User: Which surface of the target does the binder cover? The target is the histone-lysine N-methyltransferase NSD-like PHD zinc finger domain-containing protein from the PACMAD clade of grasses.

Target sequence: MEGGGGGGESPNGVVIDPVGLRGEDYDFDAELNDVVCALCGDGGDLLCCEGPCLRSFHATRASGHPSGCRSLGFTEAQVEAMQNFICHSCRNRQHRCASCGIRGSSGVGNHPQVFRCNHETCGRFYHASCISAELHPGDPAEAGRCRVRVAAGRPFWCRRPHRPRMGGIFY

Starting binder, an 84-residue minibinder: SKAFERVIDMGVRQAYADFLPELTEGFSKEDRKRFKKELFNVVLEYVKEKGITTLEELNEFVNSDEFIELAKEFTERFKEKLKQ

Computed backbone of the complex, before any changes:
């Protein structure tokens, strides 16, 4: 079965006229994080990563217990004392490829190995080769061209199902 | 769509994962919310002034040393405002 939502990559990028964009028109307070725990897939009382992965987690054994989730292993006191939660992947710029499961470096610096999906609420990272094969199955020439574009930092939109976000409703 | 603004938002989130918690140590929860929102607005206005018009250019910028320096400069200005 094909994944949910559309997929693709931008050959040159869409030209946007940002002069008219205003900060107050952007809902910065929208809750974008996943409504399910990244460890077990269940909802409940979740701690949201403030980094770009948009993942959420059962932080403590108590919050994970109804789901049988091992949780992140924090104590209740540690969670109460947290100023910010940044997950290990985001703190170290090391994210698991959603396709192959192997971790790669991401973000600022030389030669990132994994790249973030450009769907606004997706949060998934992919190796350039992995996403290109998913977007162009059975077409090695086009997958090769796509890989070069993604590795160069061009935006792409994966085909995986859109994850429900905490504060949004689709229309 | 909000694709342009979302890239900025994700860039700010990555800066917060990388270096901003150390620079914003001691901010109240309310000041942190204000800080993140104001930084977003500063970045948006900055990219508008630079004439960045594509998602590729924007992705390059939010991953650049220039963005890091902008965020650090803003952080110092914000800290000065908090002393008032």

Expert: It covers a surface made mostly of loops. The binder's first and third helices lie across target Leu21, Tyr26 and Phe28, reaching the stretch from Glu50 to Leu54 and the area around Asn84. Its fourth helix sits near target Ile16 and Arg154. All structures and binding outcomes here are computed, not measured.

User: Call the best design so far the current lead, and compare each step with it. What do the binder mutations Lys2Glu, Gln14Glu and Asn63Glu do?

Expert: Lys2 hydrogen-bonds to the backbone of target Asp25 and rests on Tyr26, Gln14 lies against target Pro52, and Asn63 grazes target Val108. The step is predicted to impair binding severely, leaving no reliable pose. Added negative charge may suit this partly acidic surface poorly, but no single mutation can be blamed.

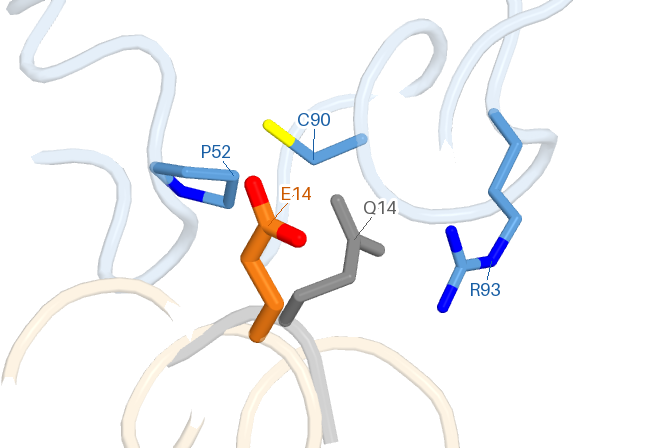
Gln14Glu, overlaid on the earlier pose near target Pro52, Cys90 and Arg93, with the old side chain gray, the new one orange and target residues blue. Throughout, dashed lines are the polar contacts of just the one model drawn; the discussion ignores those that don't recur across predictions.

User: What about Arg13Lys, Gly26Thr and Ile52Phe?

Expert: Arg13 lies against target Glu50, Gly51, Pro52 and Leu54, while Gly26 and Ile52 only brush target Gln83 and Pro18, respectively. This variant is predicted to bind far worse and cannot be placed confidently. Lysine keeps the charge but lacks arginine's flat guanidinium group, which may matter here.

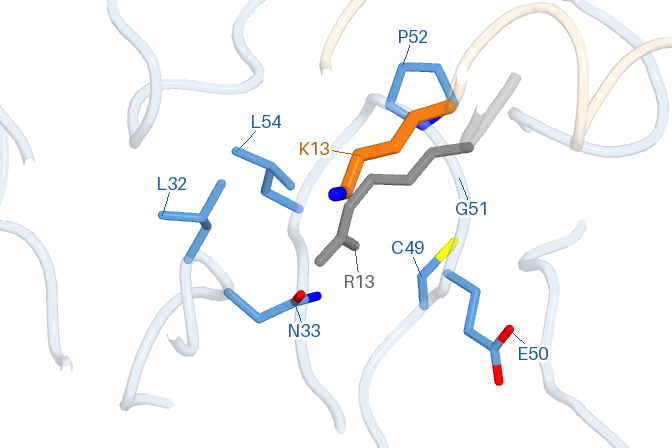
Arg13Lys beside target Glu50, Gly51, Pro52 and Leu54.

User: And Arg13His with Leu55Arg and Asn63Asp?

Expert: Arg13 and Asn63 sit as before, and Leu55 rests on target Ile16. Binding is predicted to be much worse, with no trustworthy pose. Histidine may be too short, or the new arginine may disrupt a hydrophobic contact. The starting design remains the current lead.

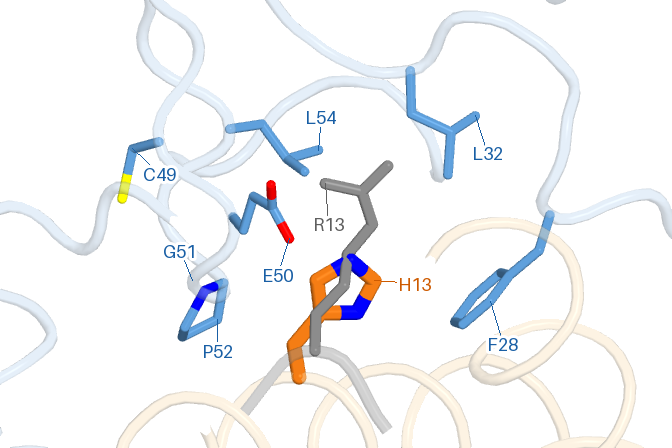
Arg13His near target Glu50, Gly51, Pro52 and Leu54.

User: How do Arg6Tyr and Tyr16Asn fare?

Expert: Arg6 touches target Tyr26, Leu32 and Glu120, hydrogen-bonding to Tyr26, and sits near the like-charged Arg165. Tyr16 leans on and hydrogen-bonds to target Asn84. The pair is predicted to improve binding greatly and becomes the current lead. Tyr6 meets target Asn118, His119 and Glu120, with hydrogen bonds to Arg116 and the His119 backbone, while Asn16 keeps the Asn84 bond. Less charge repulsion and a smaller polar side chain could both help.

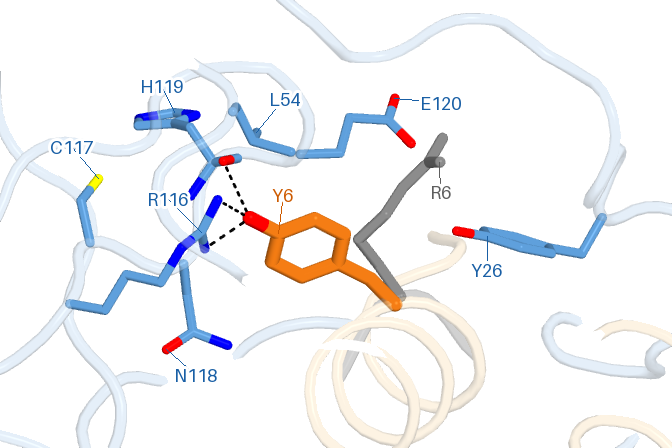
Arg6Tyr among target Tyr26, Arg116, Asn118, His119 and Glu120.

User: What happens with Lys2Tyr, Lys48Glu and Asn63Arg?

Expert: Lys2 lies on target Asp25 and Tyr26, Lys48 skims target Arg22, and Asn63 contacts target Val108. The combination is predicted to bind worse. Tyr2 keeps the same neighbors, Glu48 forms a salt bridge with target Arg22, and Arg63 makes only glancing contact. A new salt bridge does not guarantee a net gain.

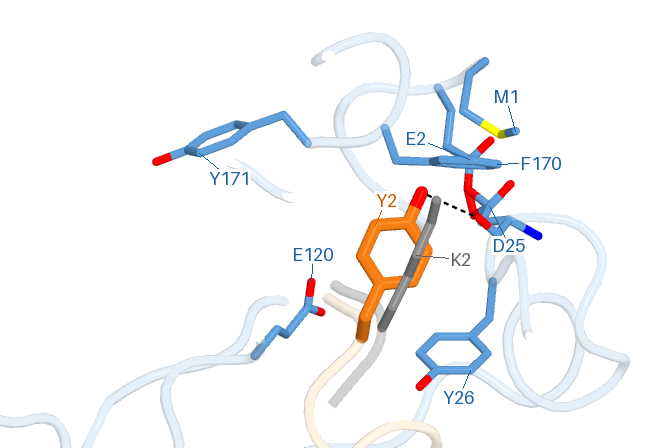
Lys2Tyr next to target Asp25 and Tyr26.

User: And Ala3Ser, Asp9Tyr and Phe40Lys?

Expert: Ala3 hardly reaches target Leu21. Asp9 and Phe40 both sit against target Tyr26 and Phe28, with Asp9 hydrogen-bonding to Tyr26. These mutations are predicted to impair binding. The pose shifts: Ser3 brushes target Glu120, Tyr9 keeps only Phe28, and Lys40 pairs with target Asp29. That ion pair probably cannot replace the lost contacts with the aromatic patch.

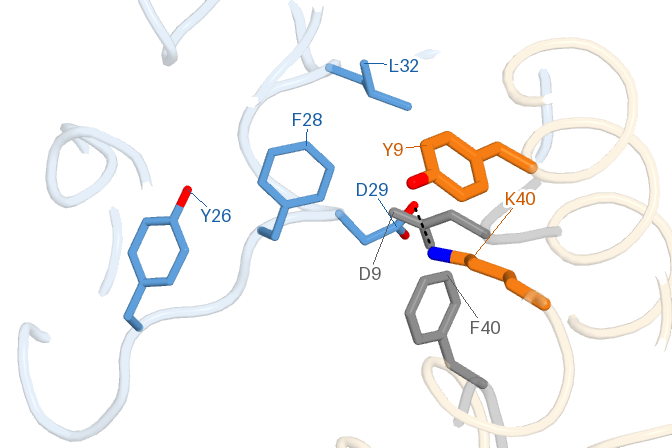
Asp9Tyr and Phe40Lys around target Tyr26, Phe28 and Asp29.

User: What do Lys29Leu and Lys36Arg do?

Expert: Lys29 rests on target Gln83, and Lys36 crosses target Phe28 and forms a salt bridge with Glu50. The variant is predicted to bind much worse. Leu29 has no stable partner, and Arg36 keeps Phe28 but loses the bridge despite its positive charge. Either loss could be responsible.

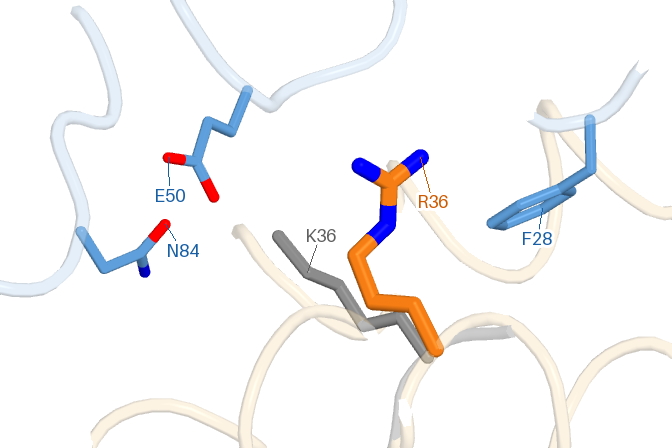
Lys36Arg near target Phe28, Glu50 and Asn84.

User: What about Lys48Leu alone?

Expert: In the current lead, Lys48 only grazes target Arg22. The mutation is predicted to impair binding sharply. Leu48 finds no lasting contact, the pose moves, and binder Lys37 loses its salt bridge to target Asp29. The lysine's own faint contact does not explain so large an effect.

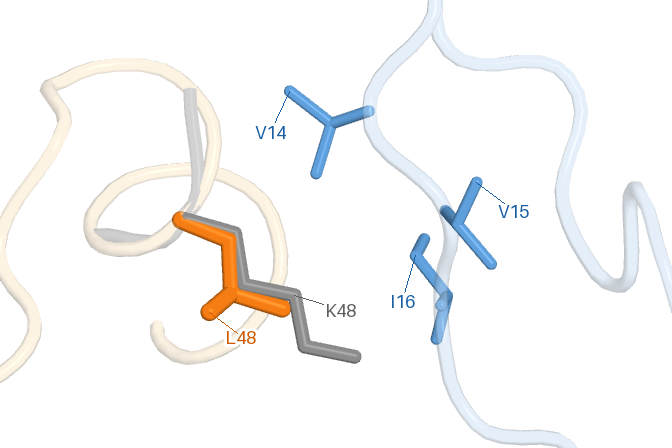
Lys48Leu, with the old binder overlaid on the new pose, near target Val14, Val15 and Ile16.

User: And Glu5Tyr?

Expert: Glu5 lies against target Tyr26. This mutation is predicted to improve binding and joins the current lead. Tyr5 spreads over target Leu21, Arg22 and Tyr26 and hydrogen-bonds to the Arg22 backbone, while binder Tyr6 moves onto target Tyr26 and Leu32. The ring likely covers this nonpolar patch better than a carboxylate, with its hydroxyl adding a polar anchor.

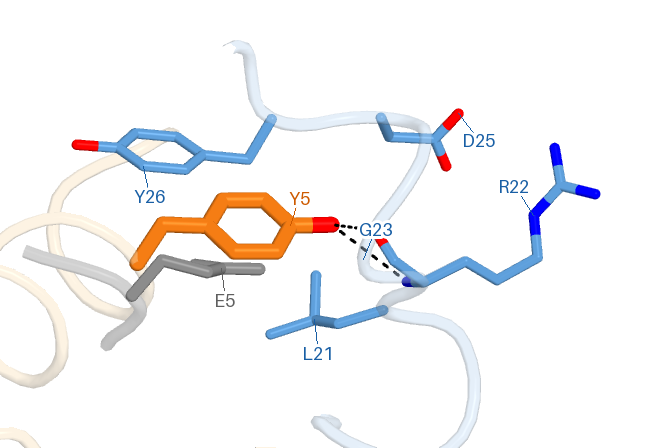
Glu5Tyr against target Leu21, Arg22 and Tyr26.

User: How does the design respond to Arg13Glu, Phe27Leu and Lys36Phe?

Expert: Arg13 now hydrogen-bonds to target Asn33 and the backbones of Cys49 and Gly51. Phe27 brushes target Gln83, and Lys36 pairs with target Glu50. The design is predicted to bind far worse, and no dependable pose emerges. Glutamate cannot donate arginine's hydrogen bonds and phenylalanine cannot form a salt bridge, so both are suspects.

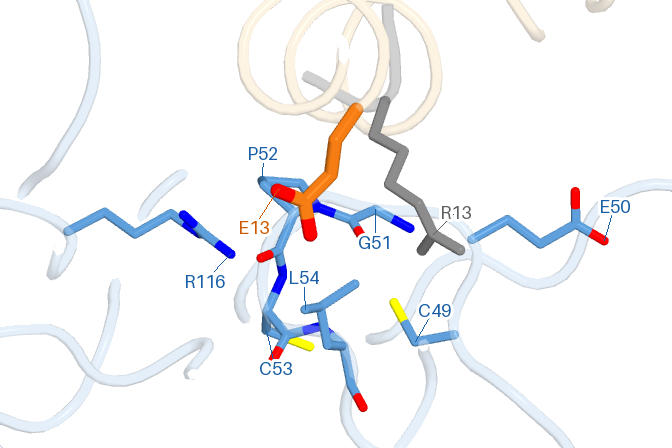
Arg13Glu, overlaid on the earlier pose, near target Cys49, Glu50 and Gly51.

User: What about Tyr5Leu, Tyr6Arg and Asn16Tyr?

Expert: Tyr5 covers target Leu21, Arg22 and Tyr26, and Tyr6 touches target Tyr26, Leu32 and Glu120. Asn16 hydrogen-bonds to target Asn84 and the Glu50 backbone. Together they are predicted to impair binding heavily. Leu5 loses target Arg22, Arg6 adds a salt bridge to target Glu31, and Tyr16 lies on target Asn84 and Ile86 without those hydrogen bonds. The lost bonds may outweigh the new bridge.

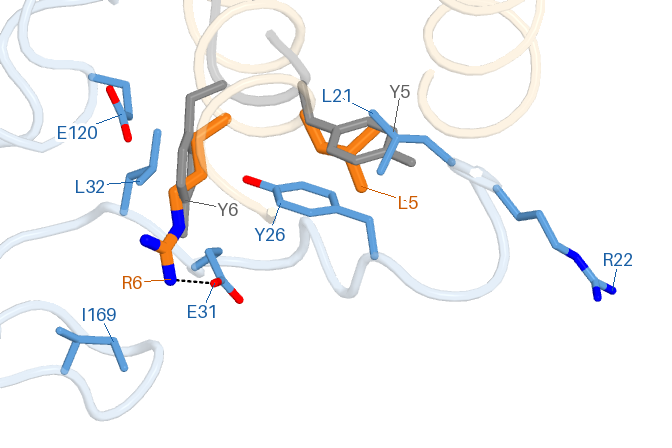
Tyr6Arg and Tyr5Leu near target Leu21, Tyr26, Glu31 and Leu32.

User: And Lys36Ile by itself?

Expert: Lys36 still lies over target Phe28 and pairs with Glu50. Binding is predicted to be far worse. Ile36 retains Phe28 but loses the salt bridge, and binder Asn16 loses its bond to target Asn84. This suggests that nonpolar contact is not enough here, and that the charge must reach Glu50.

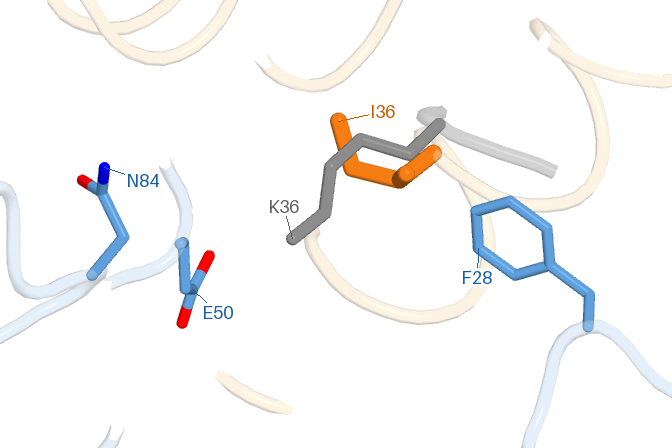
Lys36Ile beside target Phe28, Glu50 and Asn84.

User: What do Arg13Gln, Leu55Ala and Glu56Tyr do?

Expert: Arg13 holds its hydrogen-bond network, Leu55 rests on target Ile16, and Glu56 touches target Pro155 and forms a salt bridge with Arg154. The step is predicted to impair binding greatly. Gln13 trades the network for a bond to target Arg116, Ala55 scarcely reaches the target, and Tyr56 contacts Arg154 without the bridge. The lost network is a plausible cause, though it is not isolated.

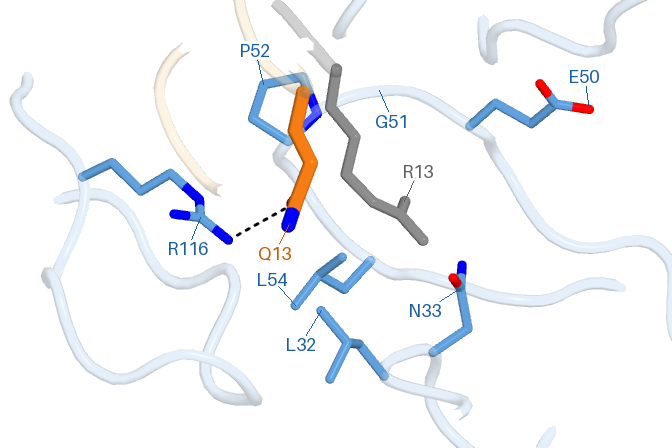
Arg13Gln among target Asn33, Gly51, Pro52 and Arg116.

User: How about Pro21Ser, Arg32Phe and Asn63Gln?

Expert: Pro21 skims target Asn84, Arg32 lies against that same residue, and Asn63 contacts target Val108. This variant is predicted to bind better and becomes the current lead. Phe32 covers target Gln83 and Asn84, while Ser21 and Gln63 touch the target only lightly. Binder Lys2 gains a salt bridge to target Glu31, and binder Asp9 and Met10 reach target Leu32. The ring may sit well on those amides, but the credit belongs to the whole set.

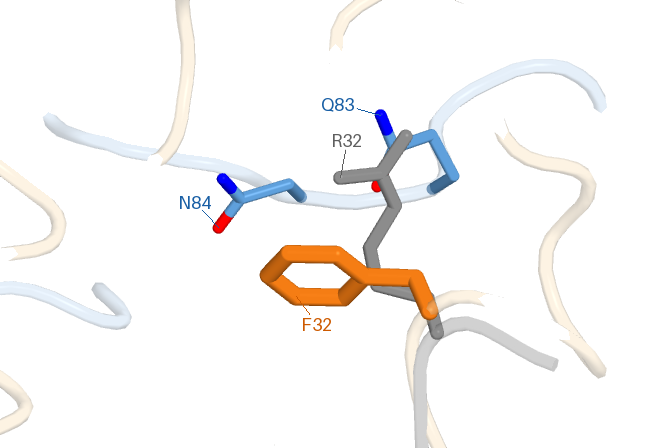
Arg32Phe against target Gln83 and Asn84.

User: And Lys2Asn with Lys36Asp?

Expert: Lys2 and Lys36 form salt bridges with target Glu31 and Glu50, respectively. The pair is predicted to impair binding severely. The pose shifts, Asn2 just brushes target Glu120 and Arg165, and Asp36 has no persistent contact. Both bridges are gone, and Glu50 may repel the aspartate.

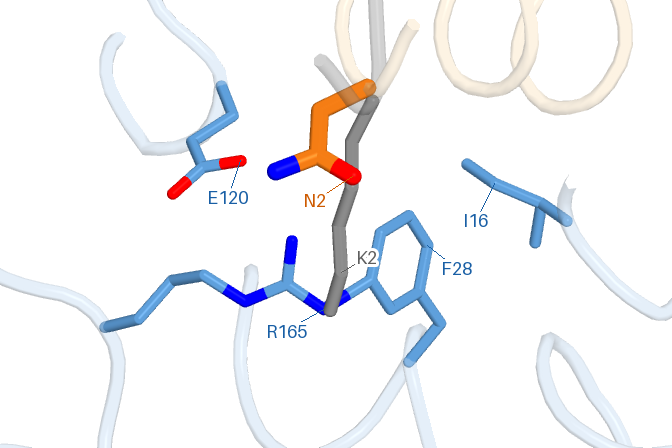
Lys2Asn, with the old binder overlaid on the new pose, near target Glu120 and Arg165.

User: What happens with Glu56Tyr and Asn59Arg?

Expert: Glu56 touches target Asn12 and pairs with Arg154, while Asn59 grazes target Asn118. Binding is predicted to stay about the same, so the current lead is kept. Tyr56 makes only faint contact, and Arg59 forms a salt bridge with target Glu120. One bridge may simply offset the loss of the other.

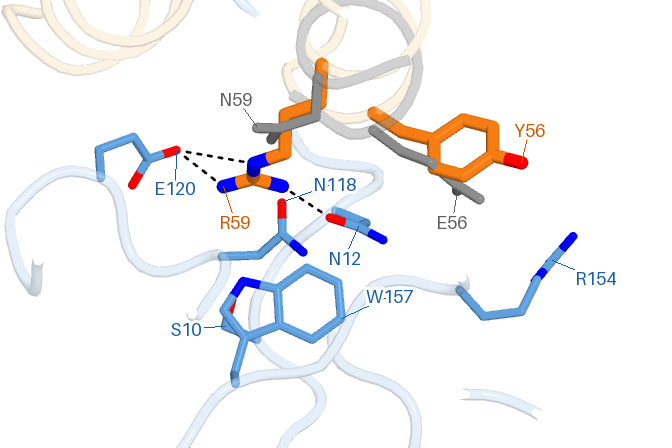
Asn59Arg and Glu56Tyr near target Asn12, Glu120 and Arg154.

User: What does Asn16Tyr do alone?

Expert: Asn16 hydrogen-bonds to target Asn84 and the Glu50 backbone. The variant is predicted to bind much worse. Tyr16 presses on target Glu50, Asn84 and Ile86 and keeps the Asn84 bond, but loses the backbone bond. Binder Asp9 and Met10 also leave target Leu32. The compact amide seems to fit better than the ring, suggesting that Tyr16Asn contributes to the earlier gain.

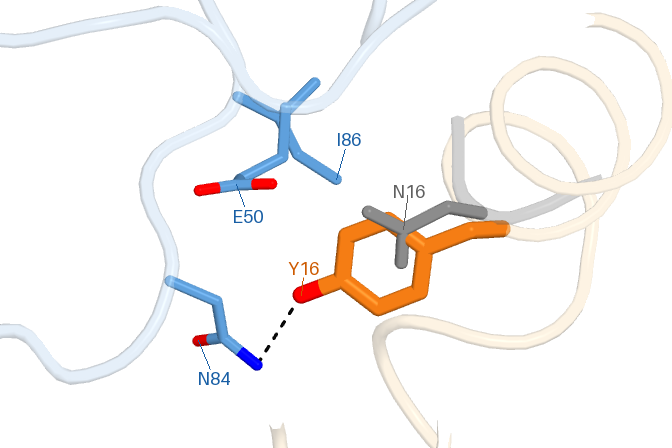
Asn16Tyr among target Glu50, Asn84 and Ile86.

User: And Leu44Ser?

Expert: Leu44 rests on target Leu21 and Arg22. The mutation is predicted to impair binding. Ser44 makes no consistent contact, and binder Phe4 slips off target Ile16 and Pro18. Serine is probably too small and polar to maintain this hydrophobic cluster.

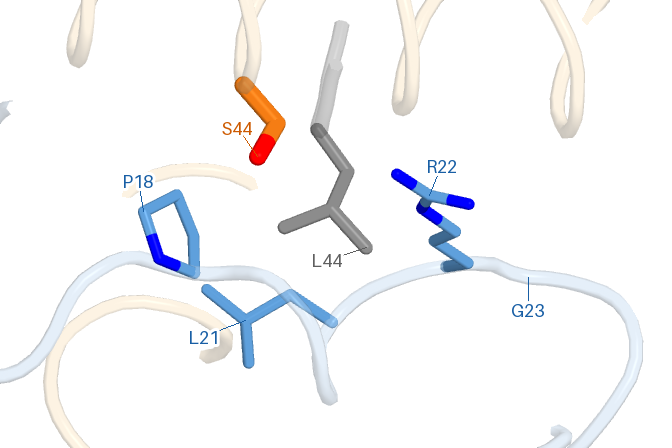
Leu44Ser near target Pro18, Leu21 and Arg22.

User: Which design is best overall?

Expert: It is the current lead, carrying Glu5Tyr, Arg6Tyr, Tyr16Asn, Pro21Ser, Arg32Phe and Asn63Gln. It is predicted to bind far better than the start, with a confidently modelled interface.

Final binder: SKAFYYVIDMGVRQANADFLSELTEGFSKEDFKRFKKELFNVVLEYVKEKGITTLEELNEFVQSDEFIELAKEFTERFKEKLKQ

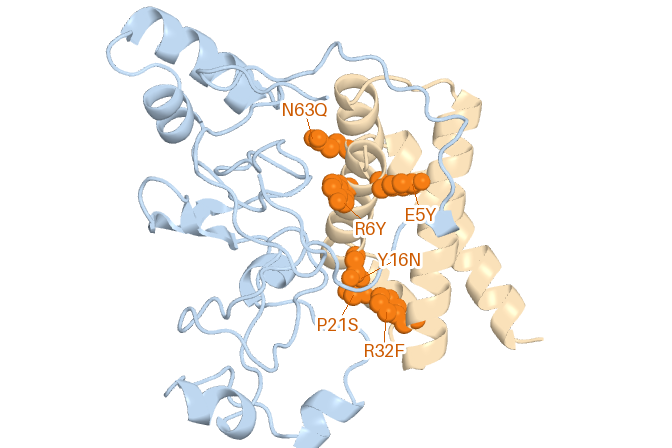
The whole final complex, with the target pale blue, the binder pale orange and side chains that differ from the start as orange spheres.

User: What does this target want from a binder?

Expert: The predictions favor aromatic and hydrophobic cover over the target's Leu21, Tyr26 and Phe28 patch, supplied by binder Phe4, Tyr5, Tyr6, Phe40 and Leu44. Single mutations support Tyr5 and Leu44 directly.

Around target Glu50, they favor precise polar partners: a compact asparagine at binder position 16, lysine at 36 for the salt bridge, and arginine at 13 to donate hydrogen bonds to the target backbone. Every variant replacing Arg13 is predicted to bind far worse, though each carries other mutations. Binder Phe32 appears to suit target Gln83 and Asn84, again without an isolated test. Lys48 is worth keeping, and in the final model it hydrogen-bonds to the backbones of target Val19 and Leu21.

The predictions argue against tyrosine at binder position 16, a small polar residue at 44, leucine at 48, losing the lysine at 36, and giving up aromatic contacts or hydrogen bonds for a new salt bridge.